# Nanobody variants against an orphan protein from Colwelliaceae

The target is an orphan protein from Colwelliaceae: MLANLFKQSPLLDDATKNWILDTFAWALTEFDLSVFKNDAQLILPIYEFYPGKVNSIEEMAQSVFENTIKYAGMAHWPIKLVAPNEYRSTEMAKLSFKDGMRGNNSQVFSNDFSENNHTEILVSYNPSQINQPQDLVASFAQAFASILVAQRGELPPGGEEFVPQAVDLLACFMGFGVMFANTAYQFKGGCGSCYNKYANRQVALPEQEMLYCLALFATLKNIPVKHVTYHLKSHLRSDYKKAAKELKNELKQSDNQALLTAQV

The starting nanobody, numbered sequentially rather than by an antibody scheme: EVKLVESGGGLVQPGGSLRLSCAASGFTFNIEAMGWYRQTPGKQRDLVADINWMGFPNYGDSVKGRFTISRDNTKNTVYLQMNSLKPEDTAVYYCAAKLIDGSEYNYWGQGTQVTVSS

Predicted structure:
């Protein structure tokens, strides 16, 4: 009883925390542990991650797409950026993989028994986000994570109803947690039918849950707290520090083999 | 403390060119965007150009095609190349910086005078 009176209340309830830990372990198992350990980076809203000069909406969208898919380890996938007016919702092509799904050593193949070019997966963007580049990055990363889950076919902990939340967690797992935390607006978007599902981000993990996912990523990658908080909006920093502190203790006590083997 | 220092203003004839510089120092936070506003007496500051952390420029309608904004990340410096200057471009030009904190432009320079007249 005395110990409870002197401790801060947890950032998340136990069920939510445990779901995040289990789902991150699922991501490590299903989406290439070696790529996570060796290649994954914390993608930051700085020029070094998105270099080059862009002078139009179309150039910016293409540049952001190319860098984001590269950082996701999916540049070799048959995913094509199209203008919003050229986007068509089609059944997603089924792909085969060799040596993992992501990273430089993996290979992607079409299971297409026809020569009719049904192998490309289309992604688009919302031009109104041109002056909101973290939102644009997060939208592409969410689309890539959604494609990963769809192609893998393995449901996250909790099953199909948790797929949207697992997609957001997977985007953090790929290194986009700062972009996702900074853009986790609860009342963003108006007309759901005005946007295709690959052009706009629907927030599935609210700020505190995304910050916990981000802190887990950073702790496993041995990234200092200040390197993360420097790039977070100011109102997020206190909760991030709290999550990072809780996770140090949580991981010391964990017997989850995927989390234990992922630590750098 | 964050400090913005403008340079490069002056007097120029119509059709001429100037290059403005703004050096930012004293950061404890990452800069989301830097840019230029201008103000004539009795009017609000108008956006001239800004450039975000990805290098995407944004221009006011009256300067598109004539002005070019660029940045040097290693010096935390933004440049405004002003070509084909018109008397209407006469104003005090202010450097501005927006931090990752999500506020509107958080810091302003002292301003530099640009005068376009024959």
């Amino acid at each position: 009883m005395l110990a409870n009176l002197f401790k801060q209340s947890p950032l998340l309830d136990d069920a939510t925390k445990n779901w995040i830990l289990d789902t991150f372990a699922w991501a490590l198992t299903e989406f290439d542990l070696s790529v996570f350990k060796n290649d994954a980076q914390l993608i930051l809203p700085i020029y070094e991650f998105y270099p080059g000069k862009v002078n139009s909406i179309e150039e910016m969208a293409q540049s952001v797409f190319e860098n984001t898919i590269k950082y996701a380890g999916m540049a070799h996938w048959p995913i094509k950026l199209v203008a919003p007016n050229e986007y068509r919702s089609t059944e997603m092509a089924k792909l085969s993989f060799k040596d993992g799904m992501r990273g430089n050593n993996s290979q992607v193949f079409s299971n297409d028994f026809s020569e009719n070019n049904h192998t490309e997966i289309l992604v688009s963007y919302n031009p109104s986000q041109i002056n909101q580049p973290q939102d644009l990055v997060a939208s592409f990363a969410q689309a890539f994570a959604s494609i990963l889950v769809a192609q893998r076919g393995e449901l996250p902990p909790g099953g199909e109803e948790f797929v949207p939340q697992a997609v957001d967690l997977l985007a953090c797992f790929m290194g986009f947690g700062v972009m996702f935390a900074n853009t986790a607006y609860q009342f963003k978007g108006g007309c759901g039918s005005c946007y295709n599902k690959y052009a706009n981000r629907q927030v599935a993990l609210p700020e505190q849950e995304m910050l916990y996912c981000l802190a887990l990523f950073a702790t496993l990658k041995n990234i200092p707290v200040k390197h993360v908080t420097y790039h977070l909006k100011s109102h997020l920093r206190s909760d991030y520090k709290k999550a990072a502190k809780e996770l140090k203790n949580e991981l010391k006590q964990s017997d989850n083999q995927a989390l234990l083997t992922a630590q750098v | 403390e964050v400090k913005l220092v403008e340079s490069g203003g002056g007097l120029v004839q119509p059709g001429g060119s100037l290059r403005l510089s703004c050096a930012a120092s004293g950061f404890t936070f990452n800069i989301e965007a830097m840019g230029w506003y201008r103000q004539t007496p009795g009017k609000q500051r108008d956006l001239v150009a800004d450039i975000n952390w990805m290098g995407f420029p944004n221009y006011g309608d009256s300067v598109k095609g004539r002005f070019t904004i660029s940045r040097d990340n290693t010096k935390n410096t933004v440049y405004l190349q002003m070509n084909s200057l018109k008397p209407e471009d006469t104003a005090v030009y202010y450097c501005a910086a927006k931090l990752i904190d999500g506020s509107e432009y958080n810091y302003w320079g002292q301003g530099t005078q640009v005068t376009v007249s024959s």

All structures and outcomes here come from comparing computed models of the interface, and none has been measured.

1. With Asp101→Ala in CDR3, the binder is predicted to hold the target far less firmly. Asp101 forms a salt bridge with target Arg237 and hydrogen bonds to both the side chain and backbone of target Ser234. A methyl group cannot stand in for that carboxylate, which may explain why the variant cannot be placed reliably on the target. The starting design remains the parent.

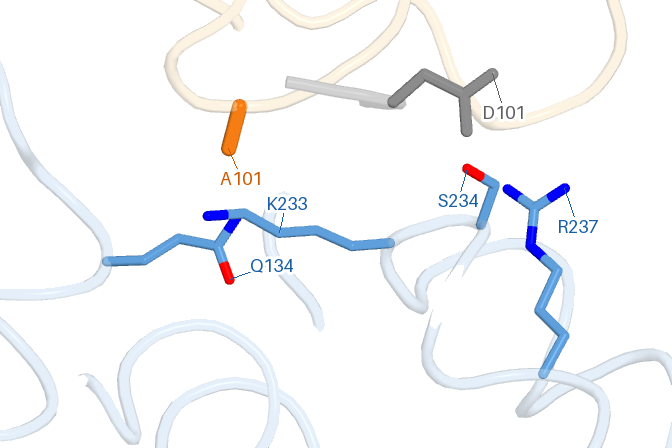
Asp101→Ala overlaid on the parent's pose, with the old side chain gray, the new one orange, and target Gln134, Lys233, Ser234 and Arg237 blue. In every panel, a dashed line is a polar contact in that particular model; the discussion ignores those that don't recur across predictions.

2. In models of the complex, the Pro57→Thr variant binds far more favorably than the parent. This CDR2 proline only grazes target Val54, and threonine adds just a light touch on target Asn55. Elsewhere, binder Phe56 gains packing against that asparagine, and binder Asn30 takes over from its neighbor Phe29 in making a backbone hydrogen bond to target Tyr230. Removing the proline ring perhaps lets the loop settle more comfortably. This variant becomes the parent.

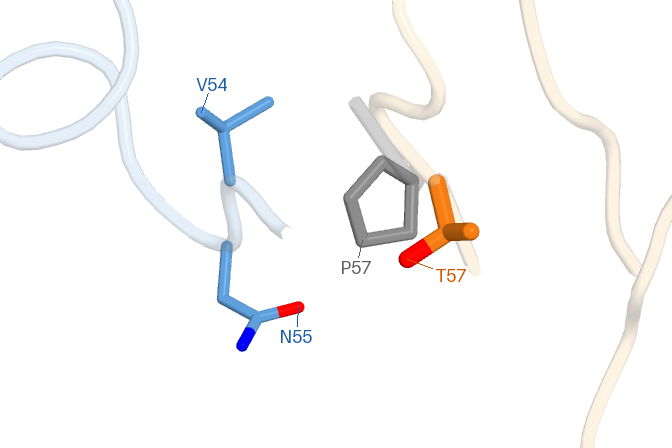
Pro57→Thr beside target Val54 and Asn55.

3. As a result of Asn52→Val, Phe56→Lys and Ile100→His, predicted affinity decreases sharply. In the parent, Asn52 makes only glancing contacts, Phe56 lies against target Val54, Asn55, Ser56, Met60 and Ile130, and Ile100 rests on target Lys233. The variant has no dependable binding mode. A charge on the partly hydrophobic patch beneath Phe56 is a plausible cost, but the three effects cannot be separated.

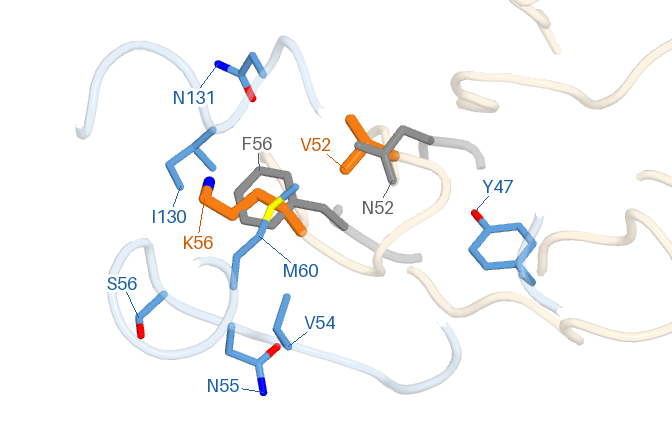
Phe56→Lys and Asn52→Val, with target residues including Val54, Met60 and Ile130.

4. After Asn30→Pro in CDR1, the binder is expected to bind more loosely. Asn30 hydrogen bonds to target His231 and to the backbones of target Pro45 and Tyr230. Proline retains only packing on Tyr230, and a new contact between binder Phe29 and target Ser234 does not compensate. Proline has neither a side-chain amide nor a backbone NH, so the missing hydrogen bonds are the likely cause.

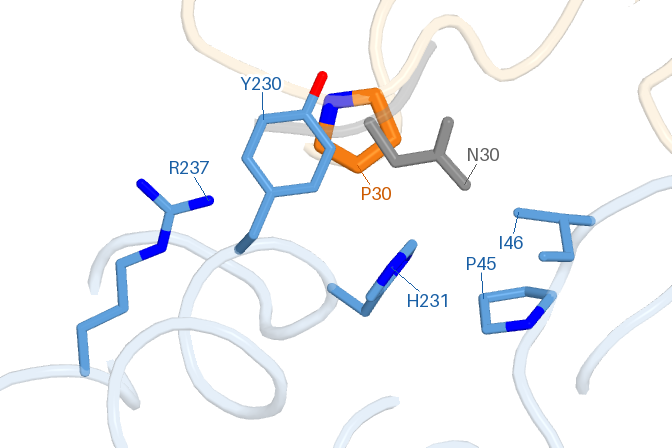
Asn30→Pro, with target residues including Pro45, Tyr230 and His231.

5. If Phe29→Asp were made, the models suggest, binding would be compromised. Phe29 leans on target Arg237, whereas aspartate sits against target Tyr230 and His231, bonding to the latter through its backbone. Next door, binder Asn30 loses its hold on target Pro45 and Tyr230. The phenyl ring may therefore matter partly for how it positions CDR1.

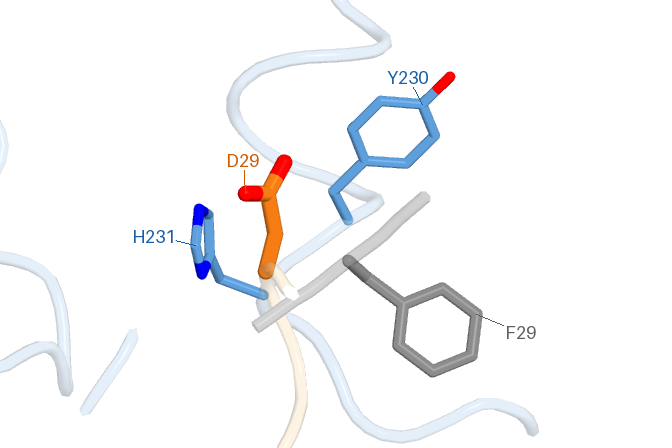
Phe29→Asp near target Tyr230 and His231, with the parent overlaid on the variant's pose.

6. Once Thr28→Ile, Phe29→Ser and Phe56→Gly are introduced, the modelled interaction weakens greatly. Position 28 goes from marginal contacts to none that persist. Ser29 bonds to the backbone of target Tyr230, but binder Asn30 again lets go of target Pro45 and Tyr230. Gly56 merely brushes target Met60 where the ring covered a broad patch. Both CDR1 and CDR2 probably contribute to the loss.

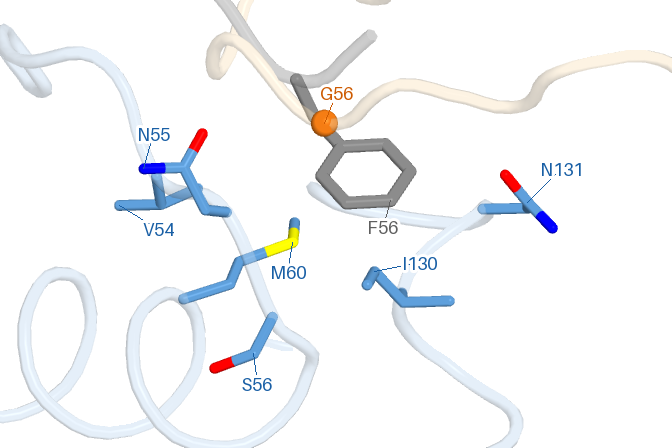
Phe56→Gly, with target residues including Val54, Met60 and Ile130.

7. With Trp53→His in CDR2, the binder is predicted to grip the target much less firmly. The indole packs against target Pro45, Ile46, Tyr50, Pro133 and Gln134, while the residue's backbone pairs with that of target Tyr47. The variant yields no convincing complex, presumably because the smaller, more polar imidazole cannot span this largely nonpolar site.

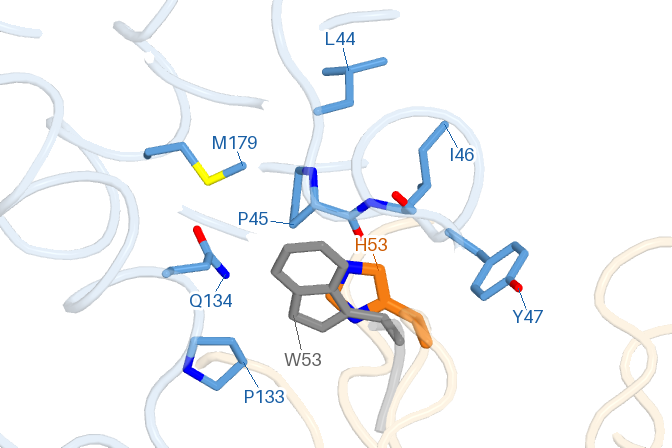
Trp53→His overlaid on the parent's pose, with target residues including Pro45, Ile46, Pro133 and Gln134.

8. In the calculations, the variant with Asn52→Ile, Trp53→Tyr and Met54→Arg binds far less favorably than the parent. Its position on the target is uncertain. Tyrosine offers less ring surface than tryptophan, and arginine brings a charge to where Met54 nestles among target Tyr50, Met60, Val64 and Pro133. Either could be costly, and the part played by Ile52 cannot be read from this combination.

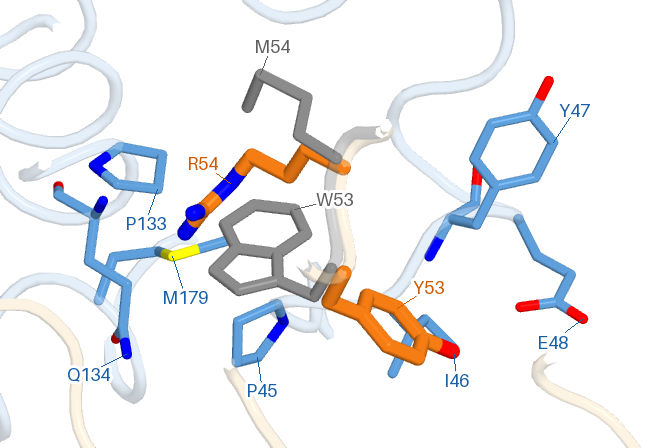
Trp53→Tyr and Met54→Arg overlaid on the parent's pose, with target residues including Pro45, Tyr47 and Pro133.

9. Following Phe56→Met, computed affinity holds about level. Methionine keeps the packing on target Val54, Asn55, Ser56 and Ile130, giving up only Met60. A sizeable hydrophobic side chain thus seems sufficient here, even without a ring. The parent keeps Phe56.

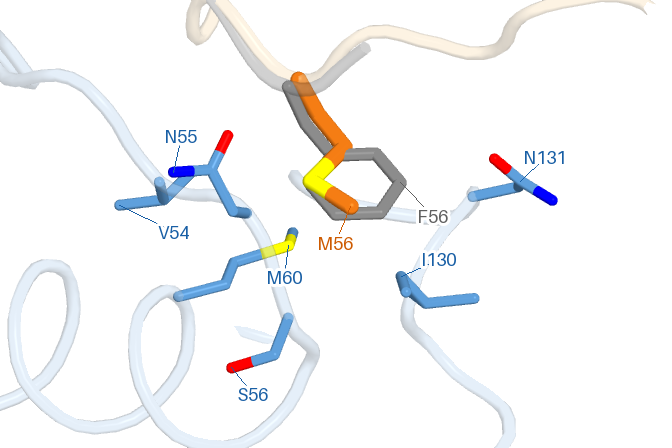
Phe56→Met, with target residues including Val54, Ser56, Met60 and Ile130.

10. After Phe27→Tyr, Phe29→Gln and Phe56→Arg, looser binding is expected. Tyr27 has less contact with target Tyr230 than phenylalanine does. Gln29 leaves target Arg237 for Tyr230 and His231, and binder Asn30 once more loses target Pro45 and Tyr230. Arg56 packs against target Ile130 alone. Binder Trp53, Gly55 and Thr57 gain interactions with target Met179, Val54 and Asn55 respectively, apparently too little to offset these losses.

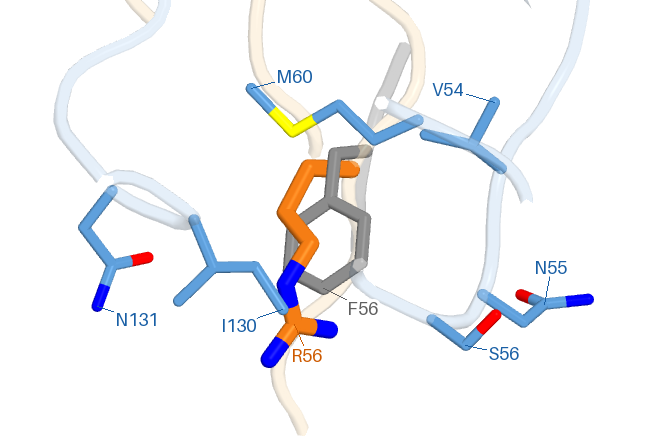
Phe56→Arg, with target residues including Val54, Asn55 and Ile130.

11. If Asn58→Asp, Ile100→Met and Asp101→Leu were made, predicted binding would be severely compromised. In the parent, Asn58 hydrogen bonds to target Asn131, Ile100 and Asp101 lie against target Lys233, and Asp101 bonds to target Ser234. No clear placement emerges for the variant. Leucine, like alanine, lacks side-chain hydrogen bonding, which fits a need for a polar group at 101, though the other edits may share the blame.

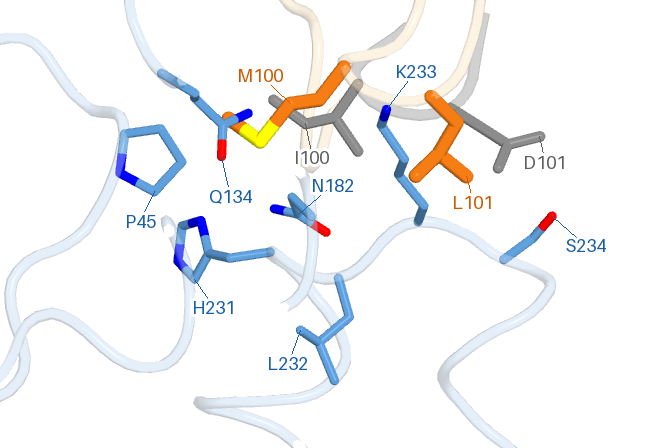
Asp101→Leu and Ile100→Met overlaid on the parent's pose, with target residues including Leu232, Lys233 and Ser234.

12. Once Trp53→Ile is introduced, the computed interaction weakens drastically. The model no longer settles on a trustworthy arrangement. Isoleucine is hydrophobic, but short and branched, and probably cannot reach from target Pro45 and Ile46 across to Pro133 and Gln134. Together with the histidine result, this points to the size and flat shape of the indole.

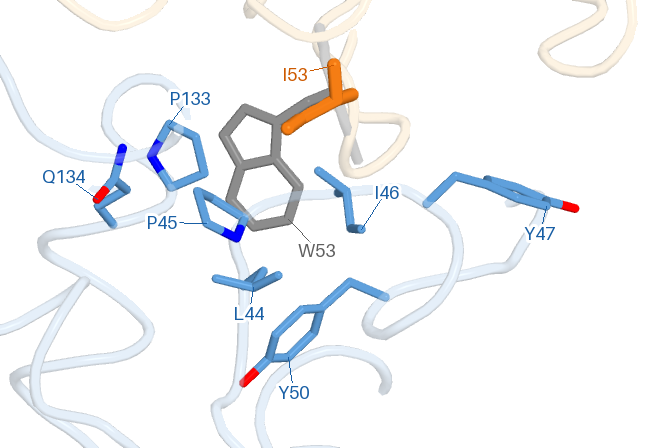
Trp53→Ile, with target residues including Pro45, Ile46, Tyr50 and Pro133.

13. With Asn52→Ile, Met54→Thr and Leu99→Gly, the binder is predicted to hold the target more firmly. Ile52 packs against target Met60, which asparagine only skims. Thr54 keeps target Met60, Val64 and Pro133 but loses Tyr50, and neither residue at binder position 99 makes a lasting contact. Binder Glu32 gains a hydrogen bond to target Gln134, and binder Trp53 trades its backbone bond with target Tyr47 for packing on target Met179. Binder Phe29 exchanges target Arg237 for a backbone bond to target Tyr230, while binder Asn30 loses its bond to target His231. A snugger hydrophobic fit of CDR2 may be responsible, but no single edit can be credited. All three pass into the new parent.

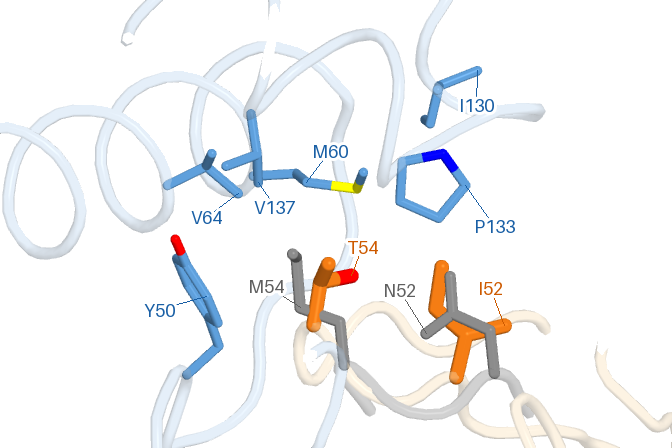
Met54→Thr and Asn52→Ile, with target residues including Tyr50, Met60, Val64 and Pro133.

14. In the modelled complex, the Gly55→Arg variant binds far less favorably than the parent. Arginine preserves glycine's backbone bond with target Val54, packs against target Tyr50 and Met60, and bonds to target Ser63 and the backbones of Pro51 and Gly52. Those gains do not explain the result. However, binder Asn30 loses target Tyr230 and binder Trp53 loses target Ile46, so making room for arginine may unseat more valuable contacts.

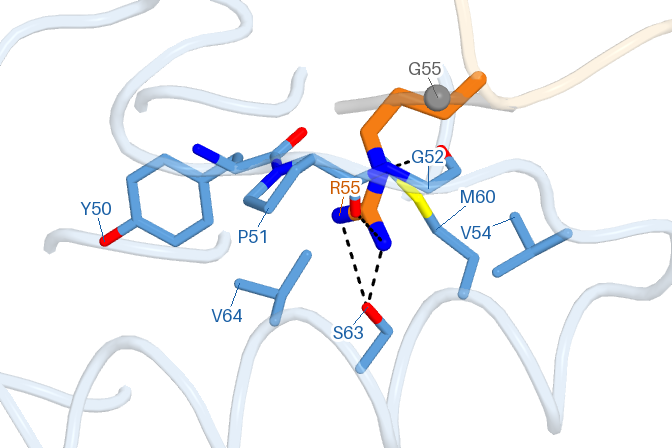
Gly55→Arg, with target residues including Tyr50, Pro51, Gly52, Met60 and Ser63.

15. Following Phe56→Tyr, predicted affinity is essentially unchanged. Both rings cover target Val54, Asn55, Ser56, Met60 and Ile130. The added hydroxyl finds no hydrogen-bond partner on the target and seems simply to be tolerated, so the parent stays as it is.

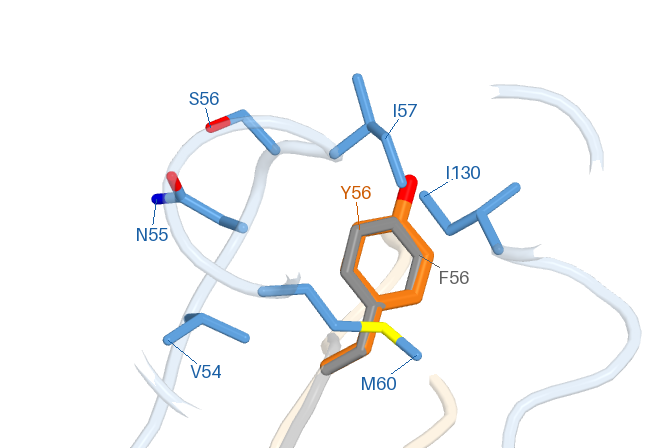
Phe56→Tyr, with target residues including Val54, Ser56, Met60 and Ile130.

16. After Glu32→Tyr in CDR1, the binder is expected to bind far more loosely. Glu32 hydrogen bonds to target Gln134, which also lines the site for binder Trp53. A bulky phenol might break that bond or crowd the site, although the variant's placement is too uncertain to say which.

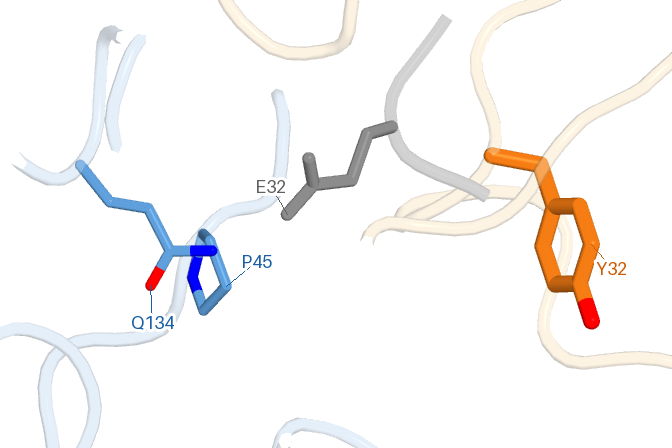
Glu32→Tyr beside target Pro45 and Gln134.

The best design of the series comes from trial 13 and carries Asn52→Ile, Met54→Thr, Pro57→Thr and Leu99→Gly. Its interface is modelled with confidence, and it is predicted to bind far better than the start.

Its sequence: EVKLVESGGGLVQPGGSLRLSCAASGFTFNIEAMGWYRQTPGKQRDLVADIIWTGFTNYGDSVKGRFTISRDNTKNTVYLQMNSLKPEDTAVYYCAAKGIDGSEYNYWGQGTQVTVSS

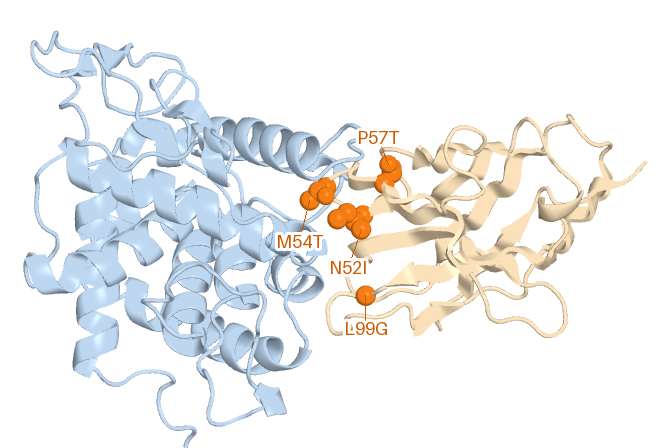
The whole final complex, with the target pale blue, the binder pale orange, and side chains that differ from the start as orange spheres.

The predictions favor a binder whose CDR2 supplies most of the packing. Trp53 spreads across target Pro45, Ile46, Tyr50, Pro133 and their neighbors. Position 56 suits a large, mostly hydrophobic side chain, with phenylalanine, methionine and tyrosine all serving. Ile52 and Thr54, favored as a set with Gly99, lie against target Met60. Glycine is preferred to arginine at 55, and threonine to proline at 57; in the best design both pair with the backbone of target Val54.

Around that core, the models favor polar anchors: binder Asn30 on target Pro45 and Tyr230, apparently supported by binder Phe29, then binder Glu32 on target Gln134, and binder Asp101 on target Ser234. They argue against shrinking Trp53, placing proline at 30 or 57, making 29 polar, putting tyrosine at 32, or making 101 nonpolar. Positive charge at 54 or 56 and glycine at 56 also look unfavorable, though that evidence comes only from combined edits.